Tuning a nanobody against a PqqD family protein

The target, a PqqD family protein from Alphaproteobacteria: MTAESNETNGAAPSGKLTISENALLEDMGDEAVILNINNERYYGLDRNGINFWTWLKEEGDVDKALARAVAAYDNVDADTLKKDLGVFVVELNNAGLLTFHEADS

The starting nanobody: EVQLAESGGGLVEPGGSLRLSCAASGRIPRFNSMGWGRQAPGKQRELVATIDIYGFTKYVDSVKGRFTISRDNAKNTVYLQMNSLKPEDTAVYYCNARFGGFLGEAEDSWGQGTQVTVSS

Predicted structure:
Amino acid sequence: MTAESNETNGAAPSGKLTISENALLEDMGDEAVILNINNERYYGLDRNGINFWTWLKEEGDVDKALARAVAAYDNVDADTLKKDLGVFVVELNNAGLLTFHEADS
Amino acid sequence: EVQLAESGGGLVEPGGSLRLSCAASGRIPRFNSMGWGRQAPGKQRELVATIDIYGFTKYVDSVKGRFTISRDNAKNTVYLQMNSLKPEDTAVYYCNARFGGFLGEAEDSWGQGTQVTVSS
Repeated sequence: MTAESNETNGAAPSGKLTISENALLEDMGDEAVILNINNERYYGLDRNGINFWTWLKEEGDVDKALARAVAAYDNVDADTLKKDLGVFVVELNNAGLLTFHEADS
Repeated sequence: EVQLAESGGGLVEPGGSLRLSCAASGRIPRFNSMGWGRQAPGKQRELVATIDIYGFTKYVDSVKGRFTISRDNAKNTVYLQMNSLKPEDTAVYYCNARFGGFLGEAEDSWGQGTQVTVSS
């Protein structure tokens, strides 16, 4: 399997997205739990995952969320953050926790 | 699967220093923290220091200013520099890896432990 999102033009996911209304987050400070009401699965997030989730939800846009991550993590290069955020977005989408609208018609 | 191997424990006098190392191997989740817990005789294990993938650290109050956790990503190794050691720091120290920032259930991996003894 080519792990390369290059099959999708060589870039991490970008563009508009919507966080599912059926994804309930319980924020406990440095950790959070997400419940997907539709499949009753639970997911754990650490402080970084909470930050990414919050920025994605507030911005509704992967590139804008990345800009916030770059500003917040000055000791991490932008390519690493882009990869990590992209993987996170794909996993959220696969779990039914967001809808990604990269090629919005 | 993460596998954790600790080293660096030993016997030291009060006020002394030790540096613990923990090498991680196998698949280390991208959204994870690594850290150190300790268990003194007759007590529950407690996490004393953690560091995440982006370098954010947390310490329990009893070790702040004396212990420093650091991470070498190239070697998949986490270190605990322990200075100004006190007899109450005597414990088995366990390396910990915890992940929950990727969409998966939170879970801990623990090493087999290394003994730290601080005695006068």

The site spans the target's strands (V33, Y42 to L45), its helices (including N48, F52, D84, F88, E91 and L92) and nearby loops. Numbering runs sequentially along each chain, without an antibody scheme. Every structure and binding verdict here is computed, not measured.

Each round mutates the parent, the best design so far. Mutations are always in the nanobody, and the residues they touch belong to the target.

Round 1. Y54, in CDR2, nestles among N48, F52, Y73, V76 and L81 and hydrogen-bonds to N75 and D84. If we make Y54L, do we lose affinity? Prediction: yes, heavily. No reliable bound structure emerges. Leucine probably cannot fill this pocket, and it has no hydroxyl to offer.

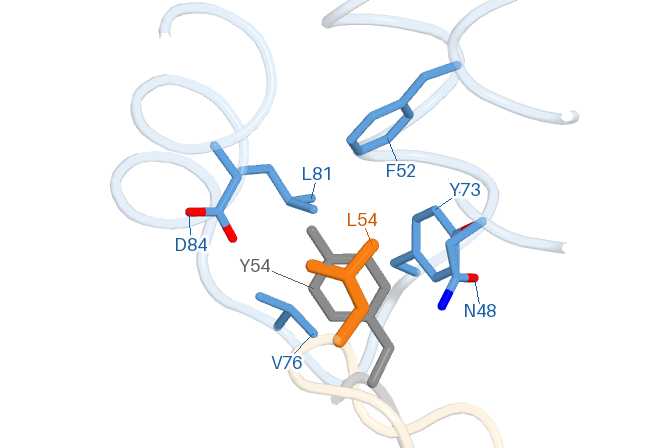
Y54L near target N48, F52, Y73 and D84, with the old side chain gray, the new one orange and the target blue. Here and below, any dashes link polar atoms that lie close in one sampled model; the text follows the consensus of the predictions, so the two can differ.

Round 2. In CDR3, L103 rests against Y43, E91 and L92, while G101 and E105 make no lasting contact. What do G101D, L103I and E105F do to binding? Prediction: they greatly enhance it, giving a new parent. I103 adds L45, F88 and a backbone hydrogen bond to E91, F105 covers V33 and Y42 to G44, and D101 meets E91 despite their matching charges. Extra nonpolar packing is the likely benefit, though no one mutation can claim it.

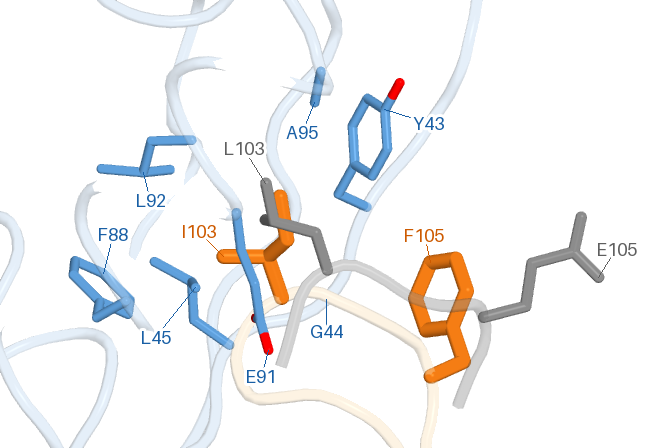
L103I and E105F near target Y43, L45, F88 and L92.

Round 3. D101 sits against E91, and F105 covers the strands. Is D101Y with F105H an upgrade or a downgrade? Prediction: a downgrade. The pose shifts, Y101 only grazes G44, and H105 holds just Y42. The smaller, more polar ring may cover the strands less well.

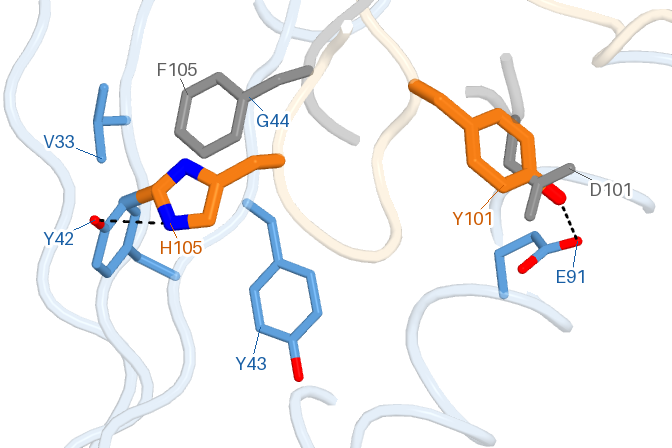
D101Y and F105H near target V33, Y42, Y43 and E91.

Round 4. F102 lies against D84, V87, F88 and E91. True or false: F102W weakens binding? Prediction: false, it strengthens it, and this becomes the parent. Tryptophan keeps those contacts and adds N48, G49 and F52, so its larger ring appears to fill spare room between the helices.

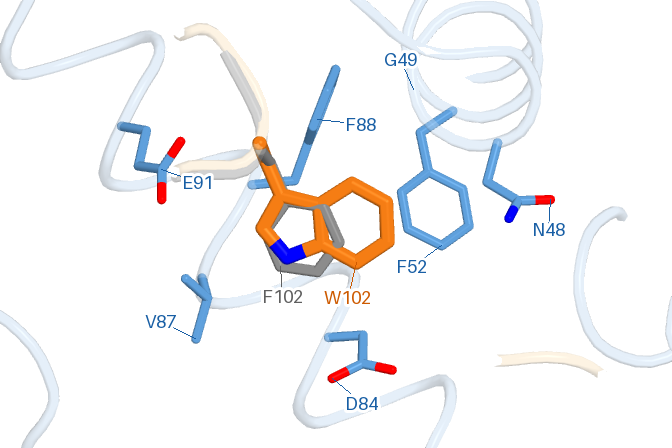
F102W near target N48, G49, F52 and F88.

Round 5. Y54 fills its pocket, and I103 touches Y43, L45, F88, E91 and L92. Do Y54A and I103Q weaken or strengthen the grip? Prediction: they weaken it severely. The model finds no convincing placement. Losing a ring and putting an amide in a greasy patch could each be responsible.

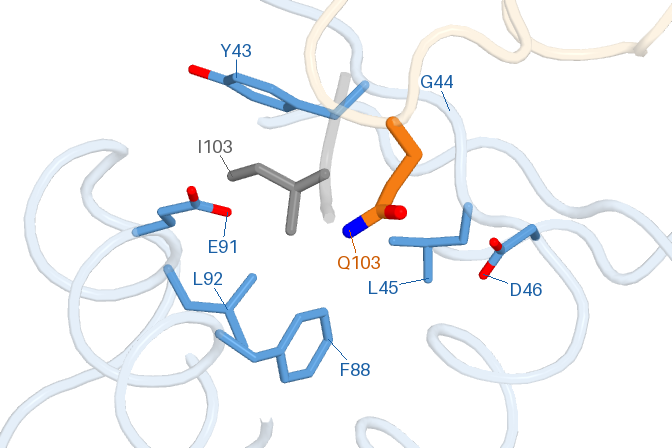
I103Q near target Y43, L45, F88 and L92.

Round 6. R30, in CDR1, forms a salt bridge with D46, while W102 and I103 pack against the helices. If we make R30Y, W102L and I103F, do we lose affinity? Prediction: yes, a great deal. The pose moves and Y30 finds D84 and V87, but L102 keeps only F88 and E91, and F103 misses L45 and F88. Thinner CDR3 packing plausibly contributes.

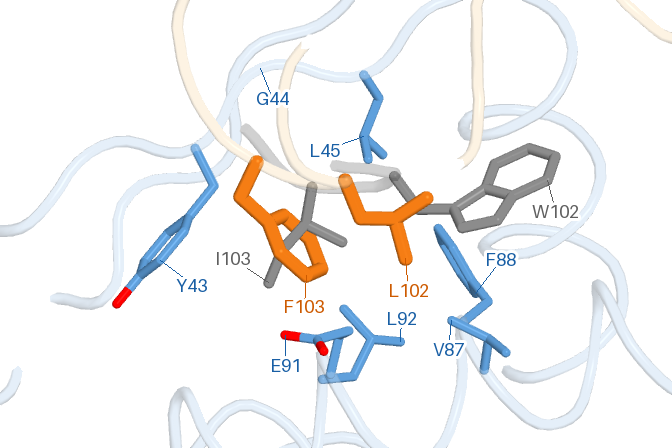
W102L and I103F near target Y43, L45, F88 and E91.

Round 7. D101 presses against the similarly charged E91. What does D101G do to binding? Prediction: it reduces it. Glycine hardly reaches E91. Aspartate's packing, or its restraint on the loop, may outweigh the repulsion.

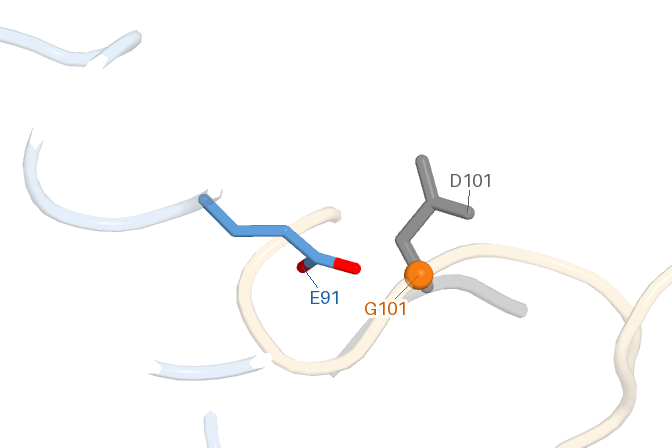
D101G near target E91.

Round 8. Y54 occupies its pocket, I103 the patch by L45, and F105 the strands. Is Y54G with I103V and F105V an upgrade or a downgrade? Prediction: a steep downgrade. No dependable complex forms, probably because three contact residues shrink at once.

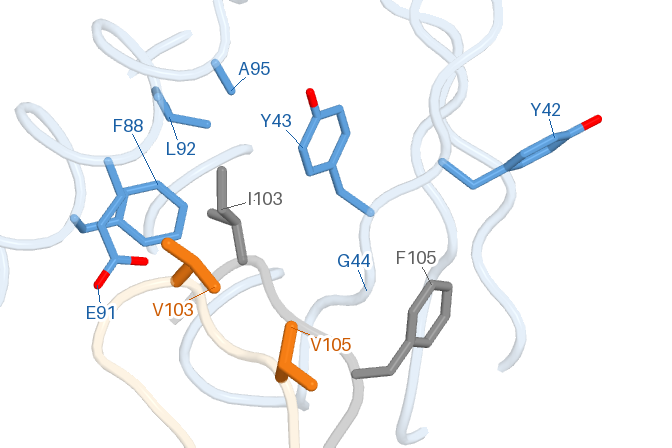
I103V and F105V, laid onto the parent's pose, near target Y42, Y43, F88 and L92.

Round 9. I103 reaches L45 and F88, and G104 brushes G44. True or false: I103M with G104D weakens binding? Prediction: true, and by a lot. M103 loses L45 and F88, D104 gains little, and W102 drops its hydrogen bond to E91. The loop seems less well seated.

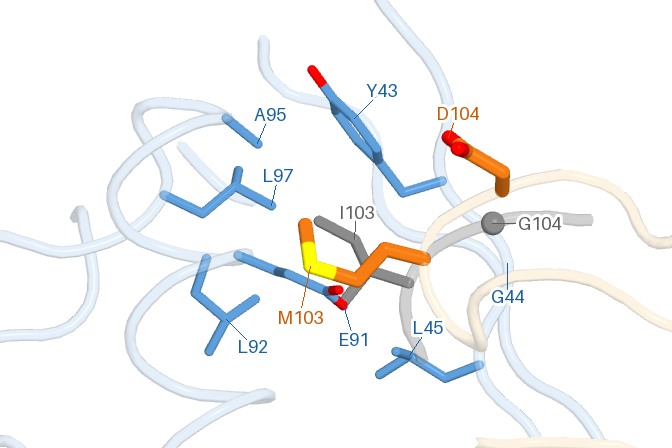
I103M and G104D near target Y43, G44, L45 and E91.

Round 10. N32 hydrogen-bonds to D46, D101 touches E91, and G104 skims G44. Do N32H, D101G and G104T weaken or strengthen the grip? Prediction: neither, and the parent stays. H32 keeps the bond, G101 and T104 make only faint contact, and F105 picks up V33. Since D101G alone is costly, the other mutations may compensate.

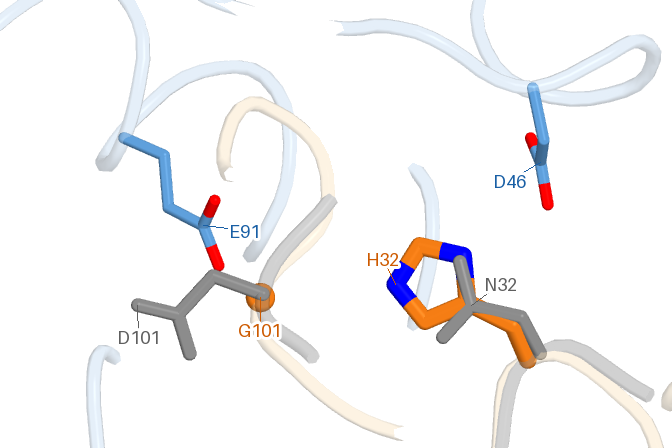
D101G and N32H near target D46 and E91.

Round 11. R30 pairs with D46, and I103 sits in its nonpolar patch. If we make R30Y and I103T, do we lose affinity? Prediction: yes, sharply. The binding mode becomes uncertain. Threonine branches like isoleucine but is smaller and polar, which may matter, as may the loss of arginine's charge.

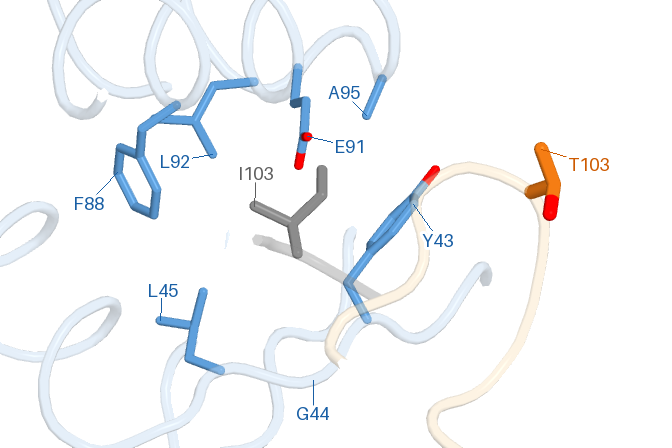
I103T, laid onto the parent's pose, near target Y43, L45, F88 and L92.

Round 12. I53, in CDR2, only grazes N48 and D84. What does I53V do to binding? Prediction: it greatly reduces it. V53 makes no lasting contact, and I103 loses its backbone hydrogen bond with G44. The contacts do not readily explain so large a drop.

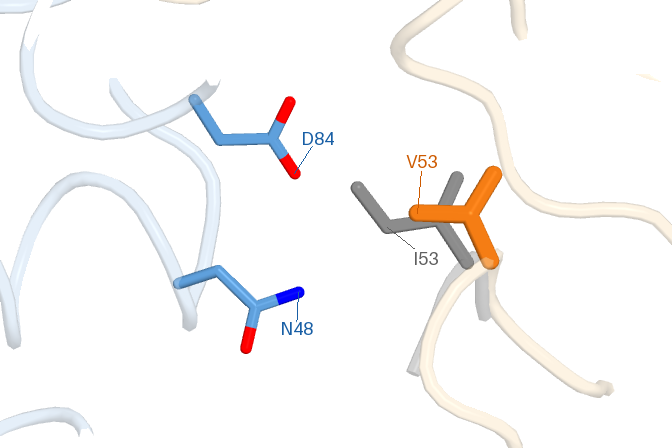
I53V near target N48 and D84.

Round 13. R30 pairs with D46, and F105 lies over Y42 to G44. Is R30Y with F105Y an upgrade or a downgrade? Prediction: a downgrade. Neither tyrosine settles on the target, so both the salt bridge and the strand packing disappear, and either could account for it.

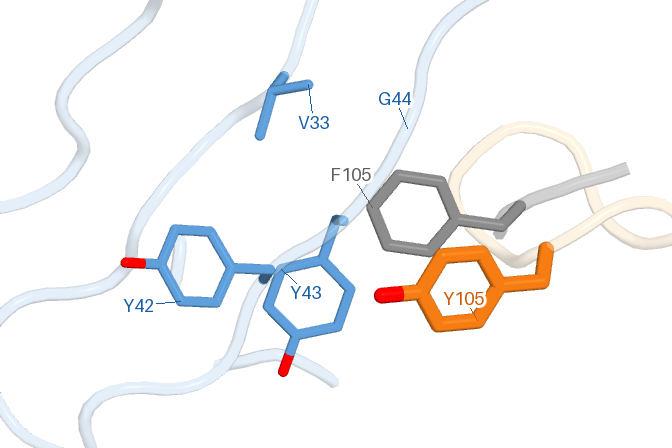
F105Y near target V33, Y42, Y43 and G44.

Round 14. In CDR1, F31 has no stable contact and N32 hydrogen-bonds to D46. True or false: F31Y with N32H weakens binding? Prediction: false, it strengthens it, and both are carried forward. H32 packs against D46 and F105 gains V33, while Y31 stays free. The effect may be partly indirect, and neither mutation is tested alone.

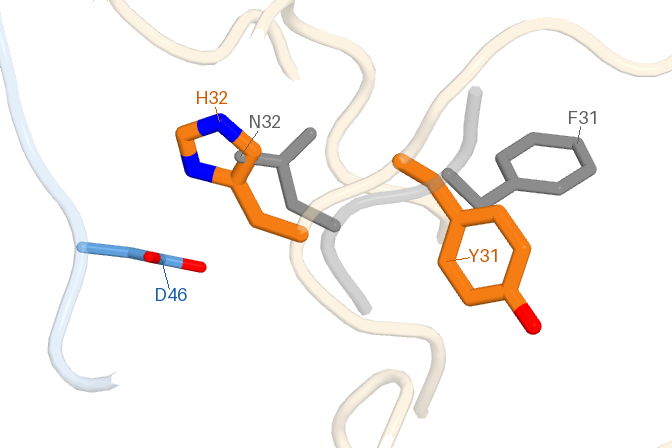
N32H and F31Y near target D46.

Round 15. Y54 fills its pocket, R98 forms a salt bridge with E31, and I103 contacts L45 and F88. Do Y54F, R98K and I103L weaken or strengthen the grip? Prediction: they weaken it drastically. No trustworthy pose remains. Each swap looks conservative, but together they remove a hydroxyl, shorten a charged side chain and move a branch point.

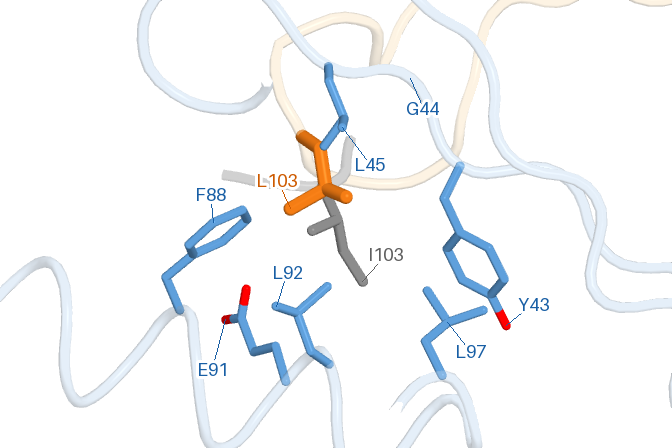
I103L near target Y43, L45, F88 and L92.

Round 16. D101 lies near E91, I103 fills its patch, and G104 shares a backbone hydrogen bond with G44. If we make D101S, I103L and G104L, do we lose affinity? Prediction: yes, by a wide margin. S101 barely meets E91, L103 misses L45 and F88, and L104 loses the bond. Y31 gains D46, apparently too little to compensate.

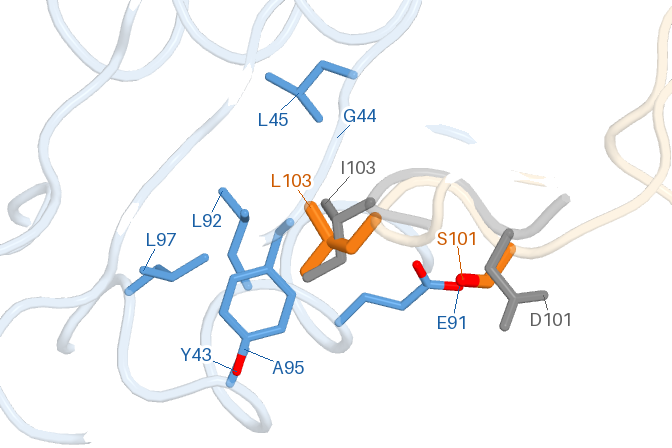
I103L and D101S near target Y43, L45, E91 and L92.

Round 17. D52 hydrogen-bonds to N48, I53 lightly touches N48 and D84, and Y54 sits in its pocket. What do D52G, I53G and Y54F do to binding? Prediction: they reduce it severely. The nanobody cannot be placed with confidence. Two glycines may loosen CDR2 just as its hydrogen-bonding groups are removed.

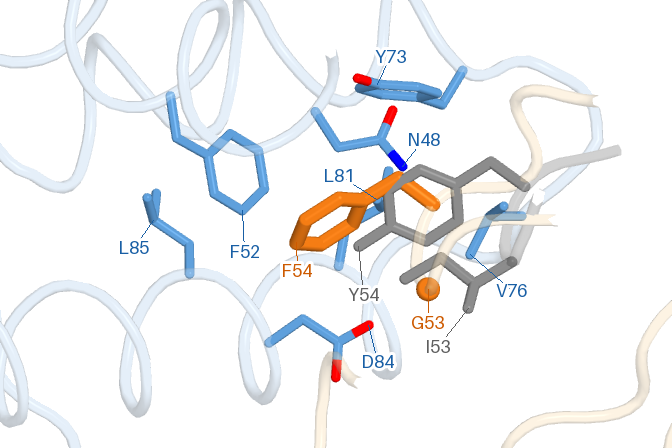
Y54F and I53G near target N48, F52, Y73 and D84.

Round 18. I103 and G104 both bond to the backbone of G44, and F105 covers the strands. Is I103Y with G104D and F105Y an upgrade or a downgrade? Prediction: a large downgrade. Y103 loses L45, F88 and L92, D104 loses its backbone bond, and Y105 drifts off. This stretch seems to fit poorly with bulkier, more polar side chains.

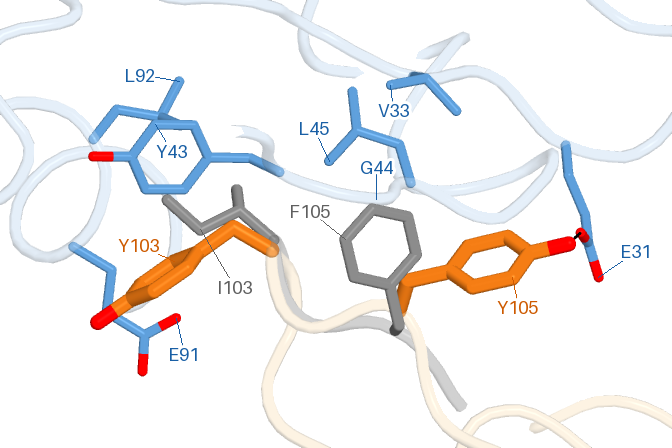
I103Y and F105Y near target V33, Y43, L45 and L92.

The best design comes from round 14. It carries F31Y, N32H, G101D, F102W, L103I and E105F, and is predicted to bind far better than the start, with a confidently modelled interface.

Its sequence: EVQLAESGGGLVEPGGSLRLSCAASGRIPRYHSMGWGRQAPGKQRELVATIDIYGFTKYVDSVKGRFTISRDNAKNTVYLQMNSLKPEDTAVYYCNARFGDWIGFAEDSWGQGTQVTVSS

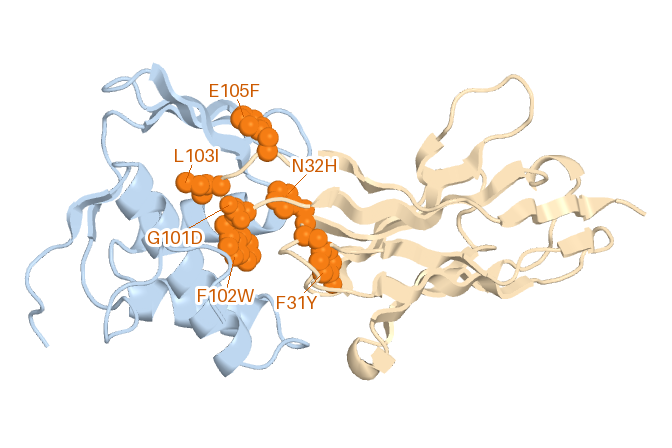
The final complex, with the target pale blue, the nanobody pale orange and the side chains that differ from the start as orange spheres.

So what does this target want? The predictions favor four packing residues on the nanobody: tyrosine at 54 in the pocket by target F52 and Y73, tryptophan at 102 between the helices, isoleucine at 103, and phenylalanine at 105 across the strands. The cases for 103 and 105 rest on combined mutations, but of the residues modelled at 103, only isoleucine reaches both L45 and F88.

Around that core, the predictions favor keeping the nanobody's I53 and D101, along with Y31 and H32 as a pair. The best design also bonds its CDR3 backbone to target G44, and its K58 and R98 pair with target D30 and E31. Avoid shrinking Y54, adding polarity at 103 or 105, and assuming that a conservative swap or the removal of a like charge comes free.